# Mutations in a nanobody against an acidic surface of methylmalonyl-CoA epimerase

The site on methylmalonyl-CoA epimerase from Chloroflexota posed a mixed chemical problem. Acidic side chains lay among aliphatic and aromatic ones across strands and adjoining helices, so a binder had to cover nonpolar surface without leaving buried charges or backbone groups unpartnered. All structures and outcomes described here were computed, not measured.

Target sequence: MSQEKHNVDQTKAICFAKNVNHIAITVEDINHTIKFYSEIFGSDLVETHVIEDQEVYAAVIEIGDCKLEFIQPIDSNSSIAKFIDKKGFGLHHLCLEVSNLGNVLTKLDLKGINLIDKQPREGLVGDIAFIHPKSMGGVLMELVDSDSIRRN

Starting nanobody: QVKLEESGGGSVQTGGSLRLTCAASGRTSHIVGVGWFRQAPGKEREFVSGIQLIGGGTGYADSVKGRFTISRDNAKNTVDLQMNSLKPEDTAIYYCAAAKSATRNPSGWKMDYWGQGTQVTVSS

A model of the two together, with the target as the first chain:
């Protein structure tokens, strides 16, 4: 198999995944989980949010360079609550950083990749889009535009 | 909508104590931080103290550390500010505020909801 090259016409890659931005985990009790991770692993709570349009609490901890995002539904009607009803608590999605997310989504769509979001939308960490798990081996994949990532 | 109401203000002499209470009503499941701010006559509003409703972290302005304690009463859905060893420079209108996003450093939070304020006066 020939090796693909970045930034040349010969590459077969649709995009370059620069980094894992975060791993999202659904939890029953976000306060207990934060405390448990702090006691076991010495983790630092970075921030917490209400994400109103998704009706969830979110808490972000850092372990080394990786962020873990704990998600607790506020009510039973959220998409996260429906996910939990079907799949249980645990790993929810992975988020990868890519450049030029709009262009990436166009290419993915042309290749028949099943997109939940066909266009970038505003998310907590920046401009984001989700790929349906049936195209990703059962993994719900989030992409974030690396140039849109918010810094403190 | 979240509605915040302050109570417990009043007048005390230097060295006295007051306890302020912030009662939250409405969509209180949509806030994750509560802070206290104060504004003295002719001055800008300044941060006093804050508490994360998730994780429980607290923060204080340097001018009040060791004298003021912020705490939460989940049963009453209130956040209290216990103010001890009060000084004339603590005289101000005290405002409760609430945030939809909260880091460990409450002084940097963007506050989304504000109360009407309660007067605290500390006489010499």

Residues are numbered sequentially along each chain, not by an antibody scheme. In the starting design, CDR1 faced target H49, V50, E52, E55 and Y57, CDR2 met target I30, N31, T48 and Y57, and CDR3 ran along the target strand from L45 to V50. Each variant was made from the running best, initially this design.

## Q to D at position 52 and G to L at position 108

This variant was predicted to bind about as well as the running best and was not carried forward. In CDR2, Q52 had only grazed target L45, whereas D52 lay against target T48 and hydrogen-bonded to it. Position 108 in CDR3 made no lasting contact with either side chain. Packing shifted elsewhere, and binder S101 and A102 each lost a hydrogen bond, which may have offset the gain.

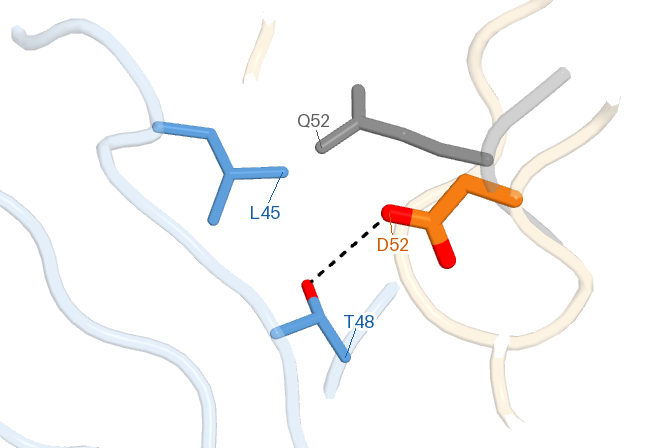
Q to D at position 52 beside target L45 and T48, with the old side chain gray, the new one orange and target residues blue. Throughout, dashed lines are the polar contacts of just the one model drawn; the text follows the consensus of the predictions, so the two can differ.

## L to P at position 53 and T to S at position 103

Against the running best, predicted binding was far worse. L53 in CDR2 had brushed target N31, and T103 in CDR3 had rested on target E47. The variant could not be placed reliably, so its contacts were unknown. Proline may have distorted CDR2, while serine removed a methyl group from a packing position.

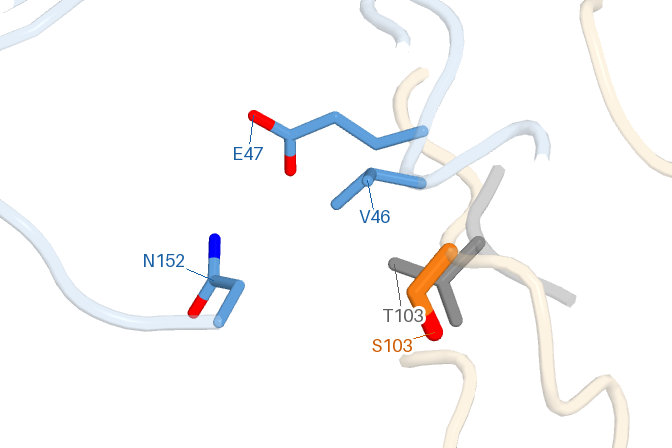
T to S at position 103, with target V46, E47 and N152.

## G to E at position 55 and T to G at position 103

For this pair, the model expected binding to fall. The backbone of G55 in CDR2 had hydrogen-bonded to target N31, and no dependable binding mode emerged after mutation. Glutamate added bulk and negative charge near an acidic surface, and glycine deleted the side chain that had met target E47. Either could have been responsible.

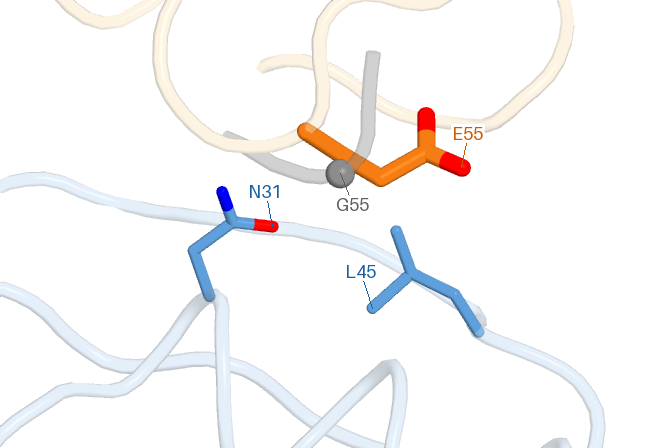
G to E at position 55, with target N31 and L45.

## S to W at position 29 and I to H at position 54

This variant was predicted to bind far less avidly than the running best. S29 in CDR1 had made a backbone hydrogen bond to target Y57, and I54 in CDR2 had nestled among target I30, T48 and Y57. The new complex was too uncertain to interpret, though a bulky indole or a polar ring on that largely nonpolar patch could have disturbed the fit.

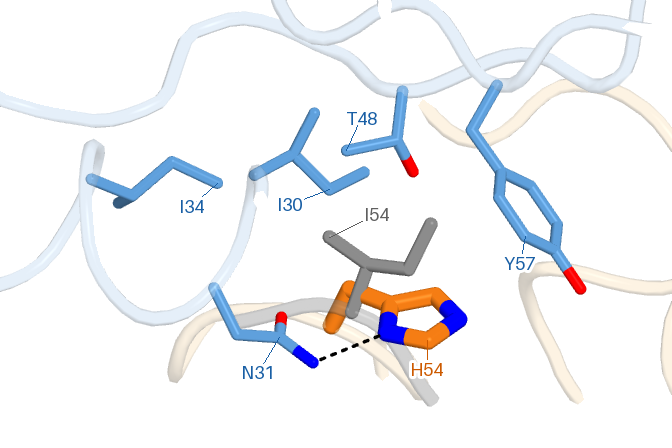
I to H at position 54, with target I30, N31, I34, T48 and Y57.

## A to H at position 102 and R to W at position 104

Relative to the running best, the computed outcome was far worse. Both CDR3 residues had held the target strand, A102 by pairing its backbone with that of target T48 and R104 by hydrogen-bonding to the backbone of target L45. The variant had no convincing placement, perhaps because larger or stiffer rings kept the two backbones apart.

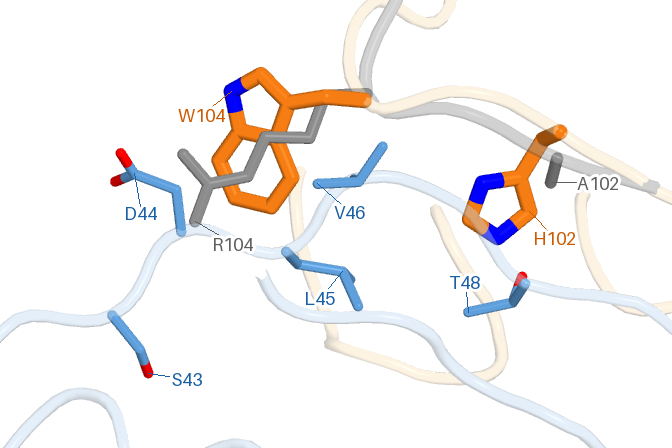
R to W at position 104 and A to H at position 102, with target D44, L45, V46 and T48.

## S to R at position 29 and H to Y at position 30

For these CDR1 mutations, the model expected binding to rise, and the variant became the running best. Binder R29 kept the backbone bond to target Y57 and also reached target I74, lying against it and hydrogen-bonding to its backbone. Binder Y30 covered target V50, E52, E55 and I74, keeping the hydrogen bond to E55 but not that to E52.

Binder V32 also gained contact with target V50, while binder K100 stopped packing against target E52. Engaging the target loop at I74 plausibly helped, but both new residues touched it, so neither could be credited alone.

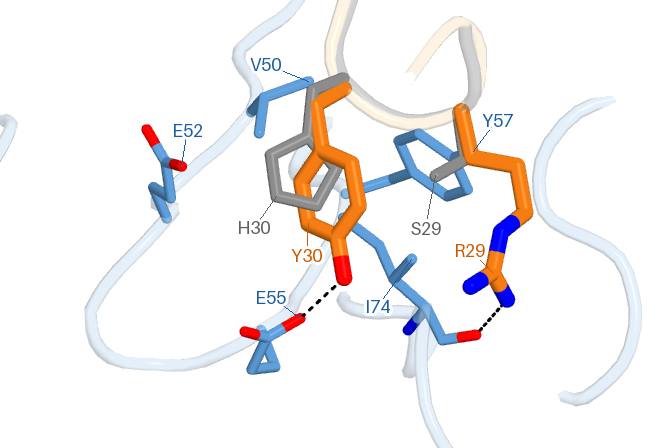
H to Y at position 30 and S to R at position 29, with target V50, E52, E55, Y57 and I74.

## R to G at position 27 and I to H at position 54

This variant was expected to bind less avidly than the running best. There, R27 in CDR1 formed a salt bridge with target E52, which glycine abolished. Binder H54 still touched target I30 and Y57 but exchanged T48 for packing and a hydrogen bond with N31, while binder V32 picked up target T48. These gains apparently did not repay the lost charge pair or aliphatic packing.

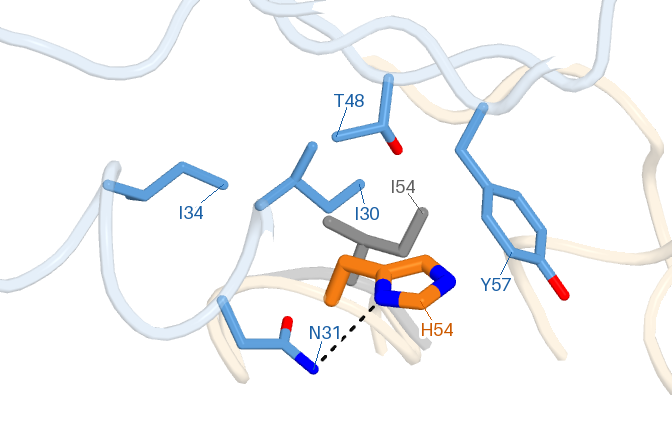
I to H at position 54, with target I30, N31, I34, T48 and Y57.

## R to K at position 27 and Y to D at position 30

Compared with the running best, predicted binding was far worse, and no reliable complex emerged. Lysine retained the charge that had paired with target E52, although with shorter reach. Aspartate replaced a broadly packed ring with a carboxylate near target E52 and E55, making repulsion a plausible cause.

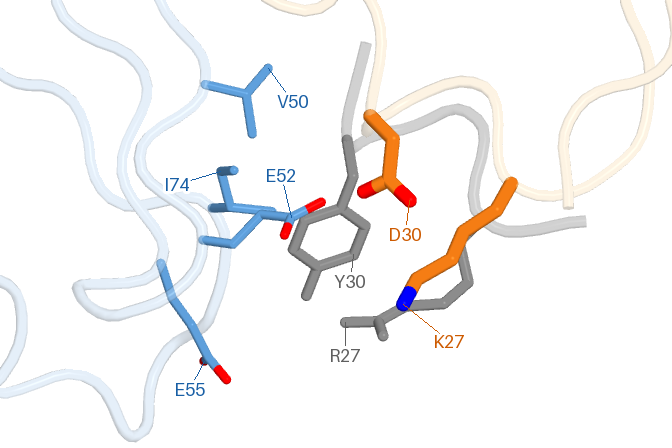
Y to D at position 30 and R to K at position 27, with target V50, E52, E55 and I74.

## L to R at position 53 and A to D at position 102

Here the model expected binding to fall sharply. Binder L53 had been peripheral, whereas binder A102 had sat against the backbone of target T48, where a carboxylate could be costly to bury. With the variant's position unresolved, an effect of the arginine could not be excluded.

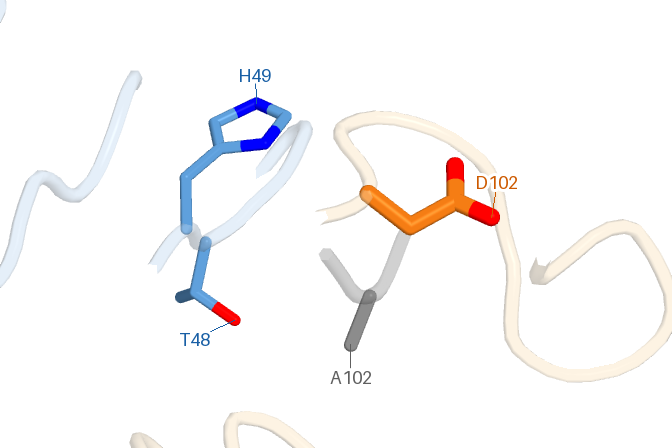
A to D at position 102, overlaid on the earlier design's pose, with target T48 and H49.

## Y to F at position 30 and G to R at position 55

This variant was predicted to bind far less avidly than the running best and had no well-defined placement. Phenylalanine lacked the hydroxyl that presumably bonded to target E55. Arginine replaced the glycine beside target N31, where there may have been little room for a side chain.

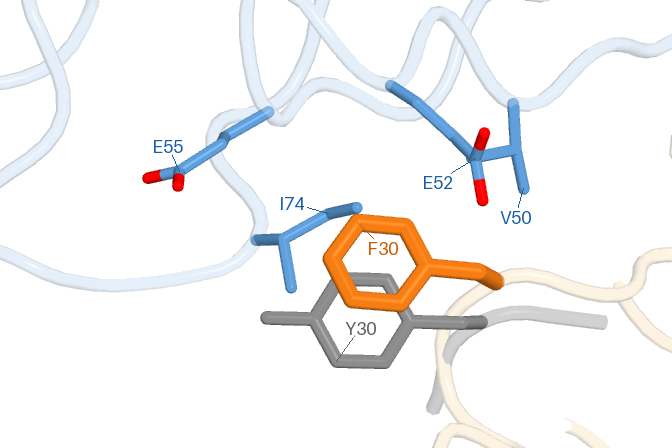
Y to F at position 30, with target V50, E52, E55 and I74.

## V to H at position 32 and K to L at position 100

Against the running best, the modelled result was far worse. V32 in CDR1 had fitted against target H49, V50 and Y57, while K100 in CDR3 had paired backbones with target V50 and formed a salt bridge with target E52. New contacts could not be assigned, but leucine could not supply that charge, and histidine may have crowded the valine's space.

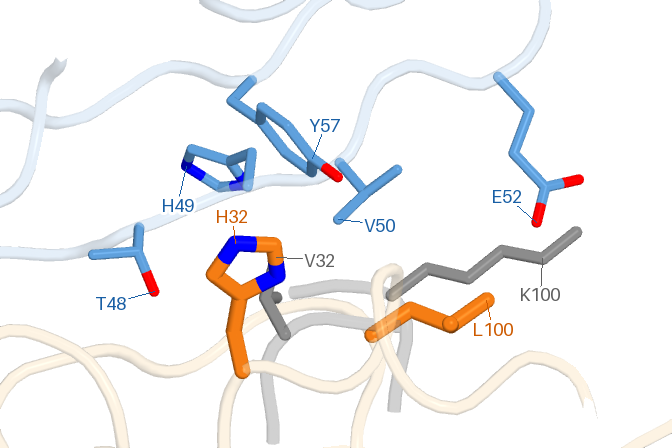
V to H at position 32 and K to L at position 100, with target T48, H49, V50, E52 and Y57.

## V to Q at position 32 and G to N at position 55

For these mutations, the model expected a large fall in binding and gave no trustworthy arrangement. Larger, polar amides replaced the valine beside target H49 and the glycine beside target N31. Together with the earlier variants, this suggested that both positions suited compact residues, although neither was mutated alone.

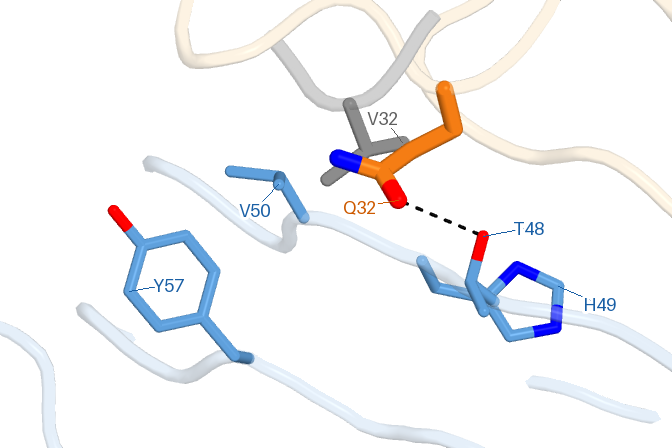
V to Q at position 32, with target T48, H49, V50 and Y57.

## T to P at position 28 and Y to H at position 30

This variant was predicted to bind more avidly than the running best and replaced it. Position 28 in CDR1 made no lasting target contact before or after. The restored binder H30 lay against target V50 and I74 and hydrogen-bonded to target E55, covering less than tyrosine had. Binder R27 gained a salt bridge with target E55, and binder K100 again packed against target E52.

Meanwhile, binder V32 shifted from target V50 to T48, binder A102 lost a hydrogen bond to target T48, and binder T103 left target E47. These exchanges did not clearly explain the improvement. Proline may have stiffened CDR1 in a useful shape, but its effect was not isolated.

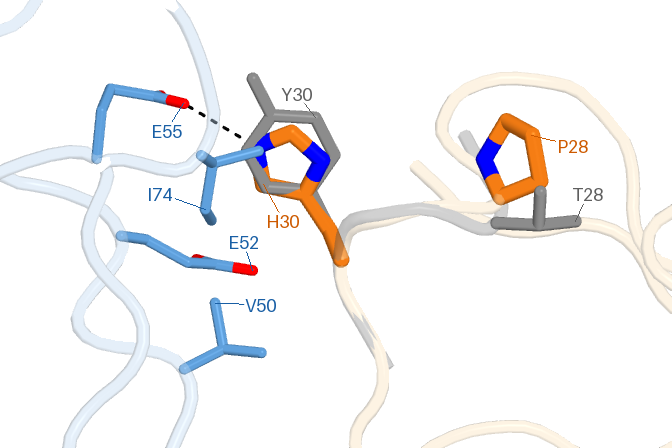
Y to H at position 30 and T to P at position 28, with target V50, E52, E55 and I74.

## R to F at position 29 and A to S at position 102

Relative to the running best, predicted binding was worse. Binder F29 retained the backbone bond to target Y57 but lost the packing and hydrogen bond with target I74. Binder S102 kept its backbone pairing with target T48 and added a hydrogen bond to it. The loss at the target loop seemed the likelier cause.

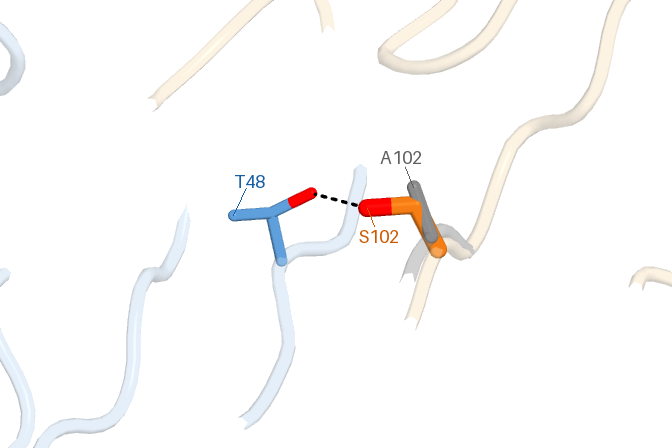
A to S at position 102, with target T48.

## H to R at position 30 and S to D at position 101

For this pair, binding was expected to fall. Binder R30 stayed on target I74 and formed a salt bridge with target D75, but gave up target V50 and E55. Binder R27 also lost its bridge to target E55. In CDR3, D101 kept serine's packing and hydrogen bond with target H49, and A102 regained a bond to target T48. The lost CDR1 contacts or the added negative charge may have outweighed the gains.

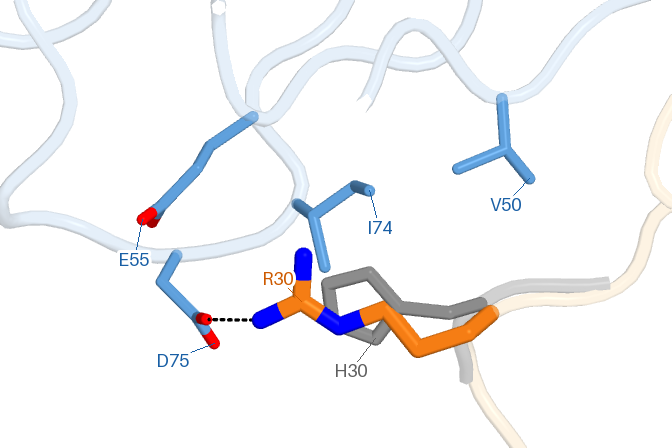
H to R at position 30, with target V50, E55, I74 and D75.

## R to Y at position 29 and Y to F at position 113

This variant was predicted to bind less avidly than the running best. Like phenylalanine, binder Y29 kept only the backbone bond to target Y57. In CDR3, F113 lost tyrosine's marginal contact with target E52, and A102 regained a bond to target T48. Losing target I74 was again a plausible explanation.

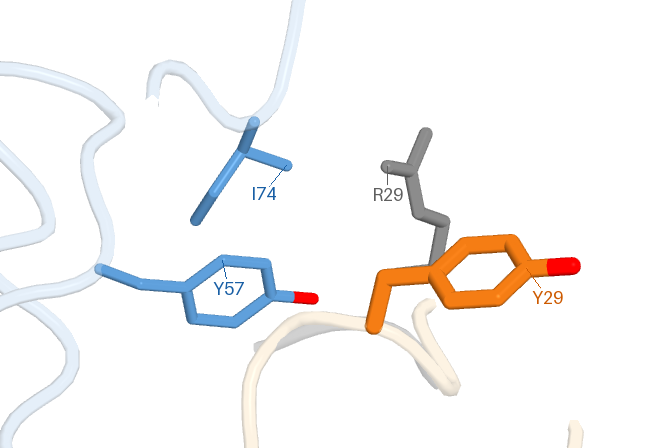
R to Y at position 29, with target Y57 and I74.

## The final design and what the target favored

The best design overall came from the variant with T to P at position 28 and Y to H at position 30.

Final sequence: QVKLEESGGGSVQTGGSLRLTCAASGRPRHIVGVGWFRQAPGKEREFVSGIQLIGGGTGYADSVKGRFTISRDNAKNTVDLQMNSLKPEDTAIYYCAAAKSATRNPSGWKMDYWGQGTQVTVSS

Because position 30 had reverted, it differed from the start only by T to P at position 28 and S to R at position 29. It was predicted to bind far better than the start, with moderate confidence in the modelled interface.

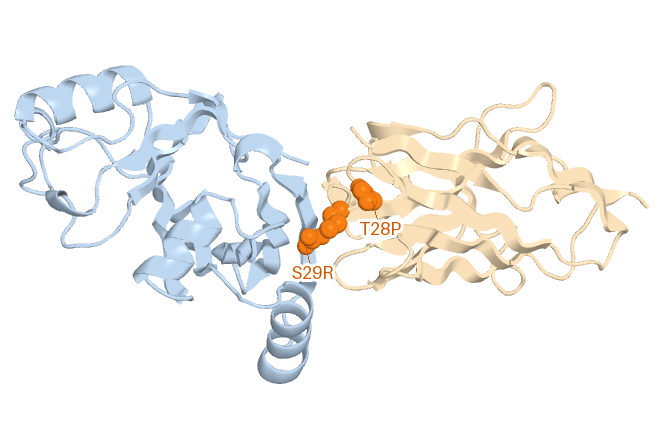
The final complex, with the target pale blue, the binder pale orange and side chains that differ from the start as orange spheres.

The predictions favored a binder that paired with the target strand and met the nearby acids with positive charge. In CDR3, K100, a small A102 and R104 bonded to the target backbone at V50, T48 and L45, respectively, while binder S101 engaged target H49. Binder K100 and R27 formed salt bridges with target E52 and E55. In CDR1, the preferred combination was P28, an R29 long enough to reach target I74, and an H30 ring that could both pack and hydrogen-bond to target E55. Aliphatic V32 and I54 on the binder covered the patch around target Y57, and binder G55 bonded to target N31.

The predictions disfavored variants with aromatic residues at binder position 29, acids at 30 or 102, polar replacements at 32 or 54, larger residues at 55 or 102, or loss of positive charge at 27, 100 or 104. Since all mutations were made in pairs, these preferences for single positions remained inferences.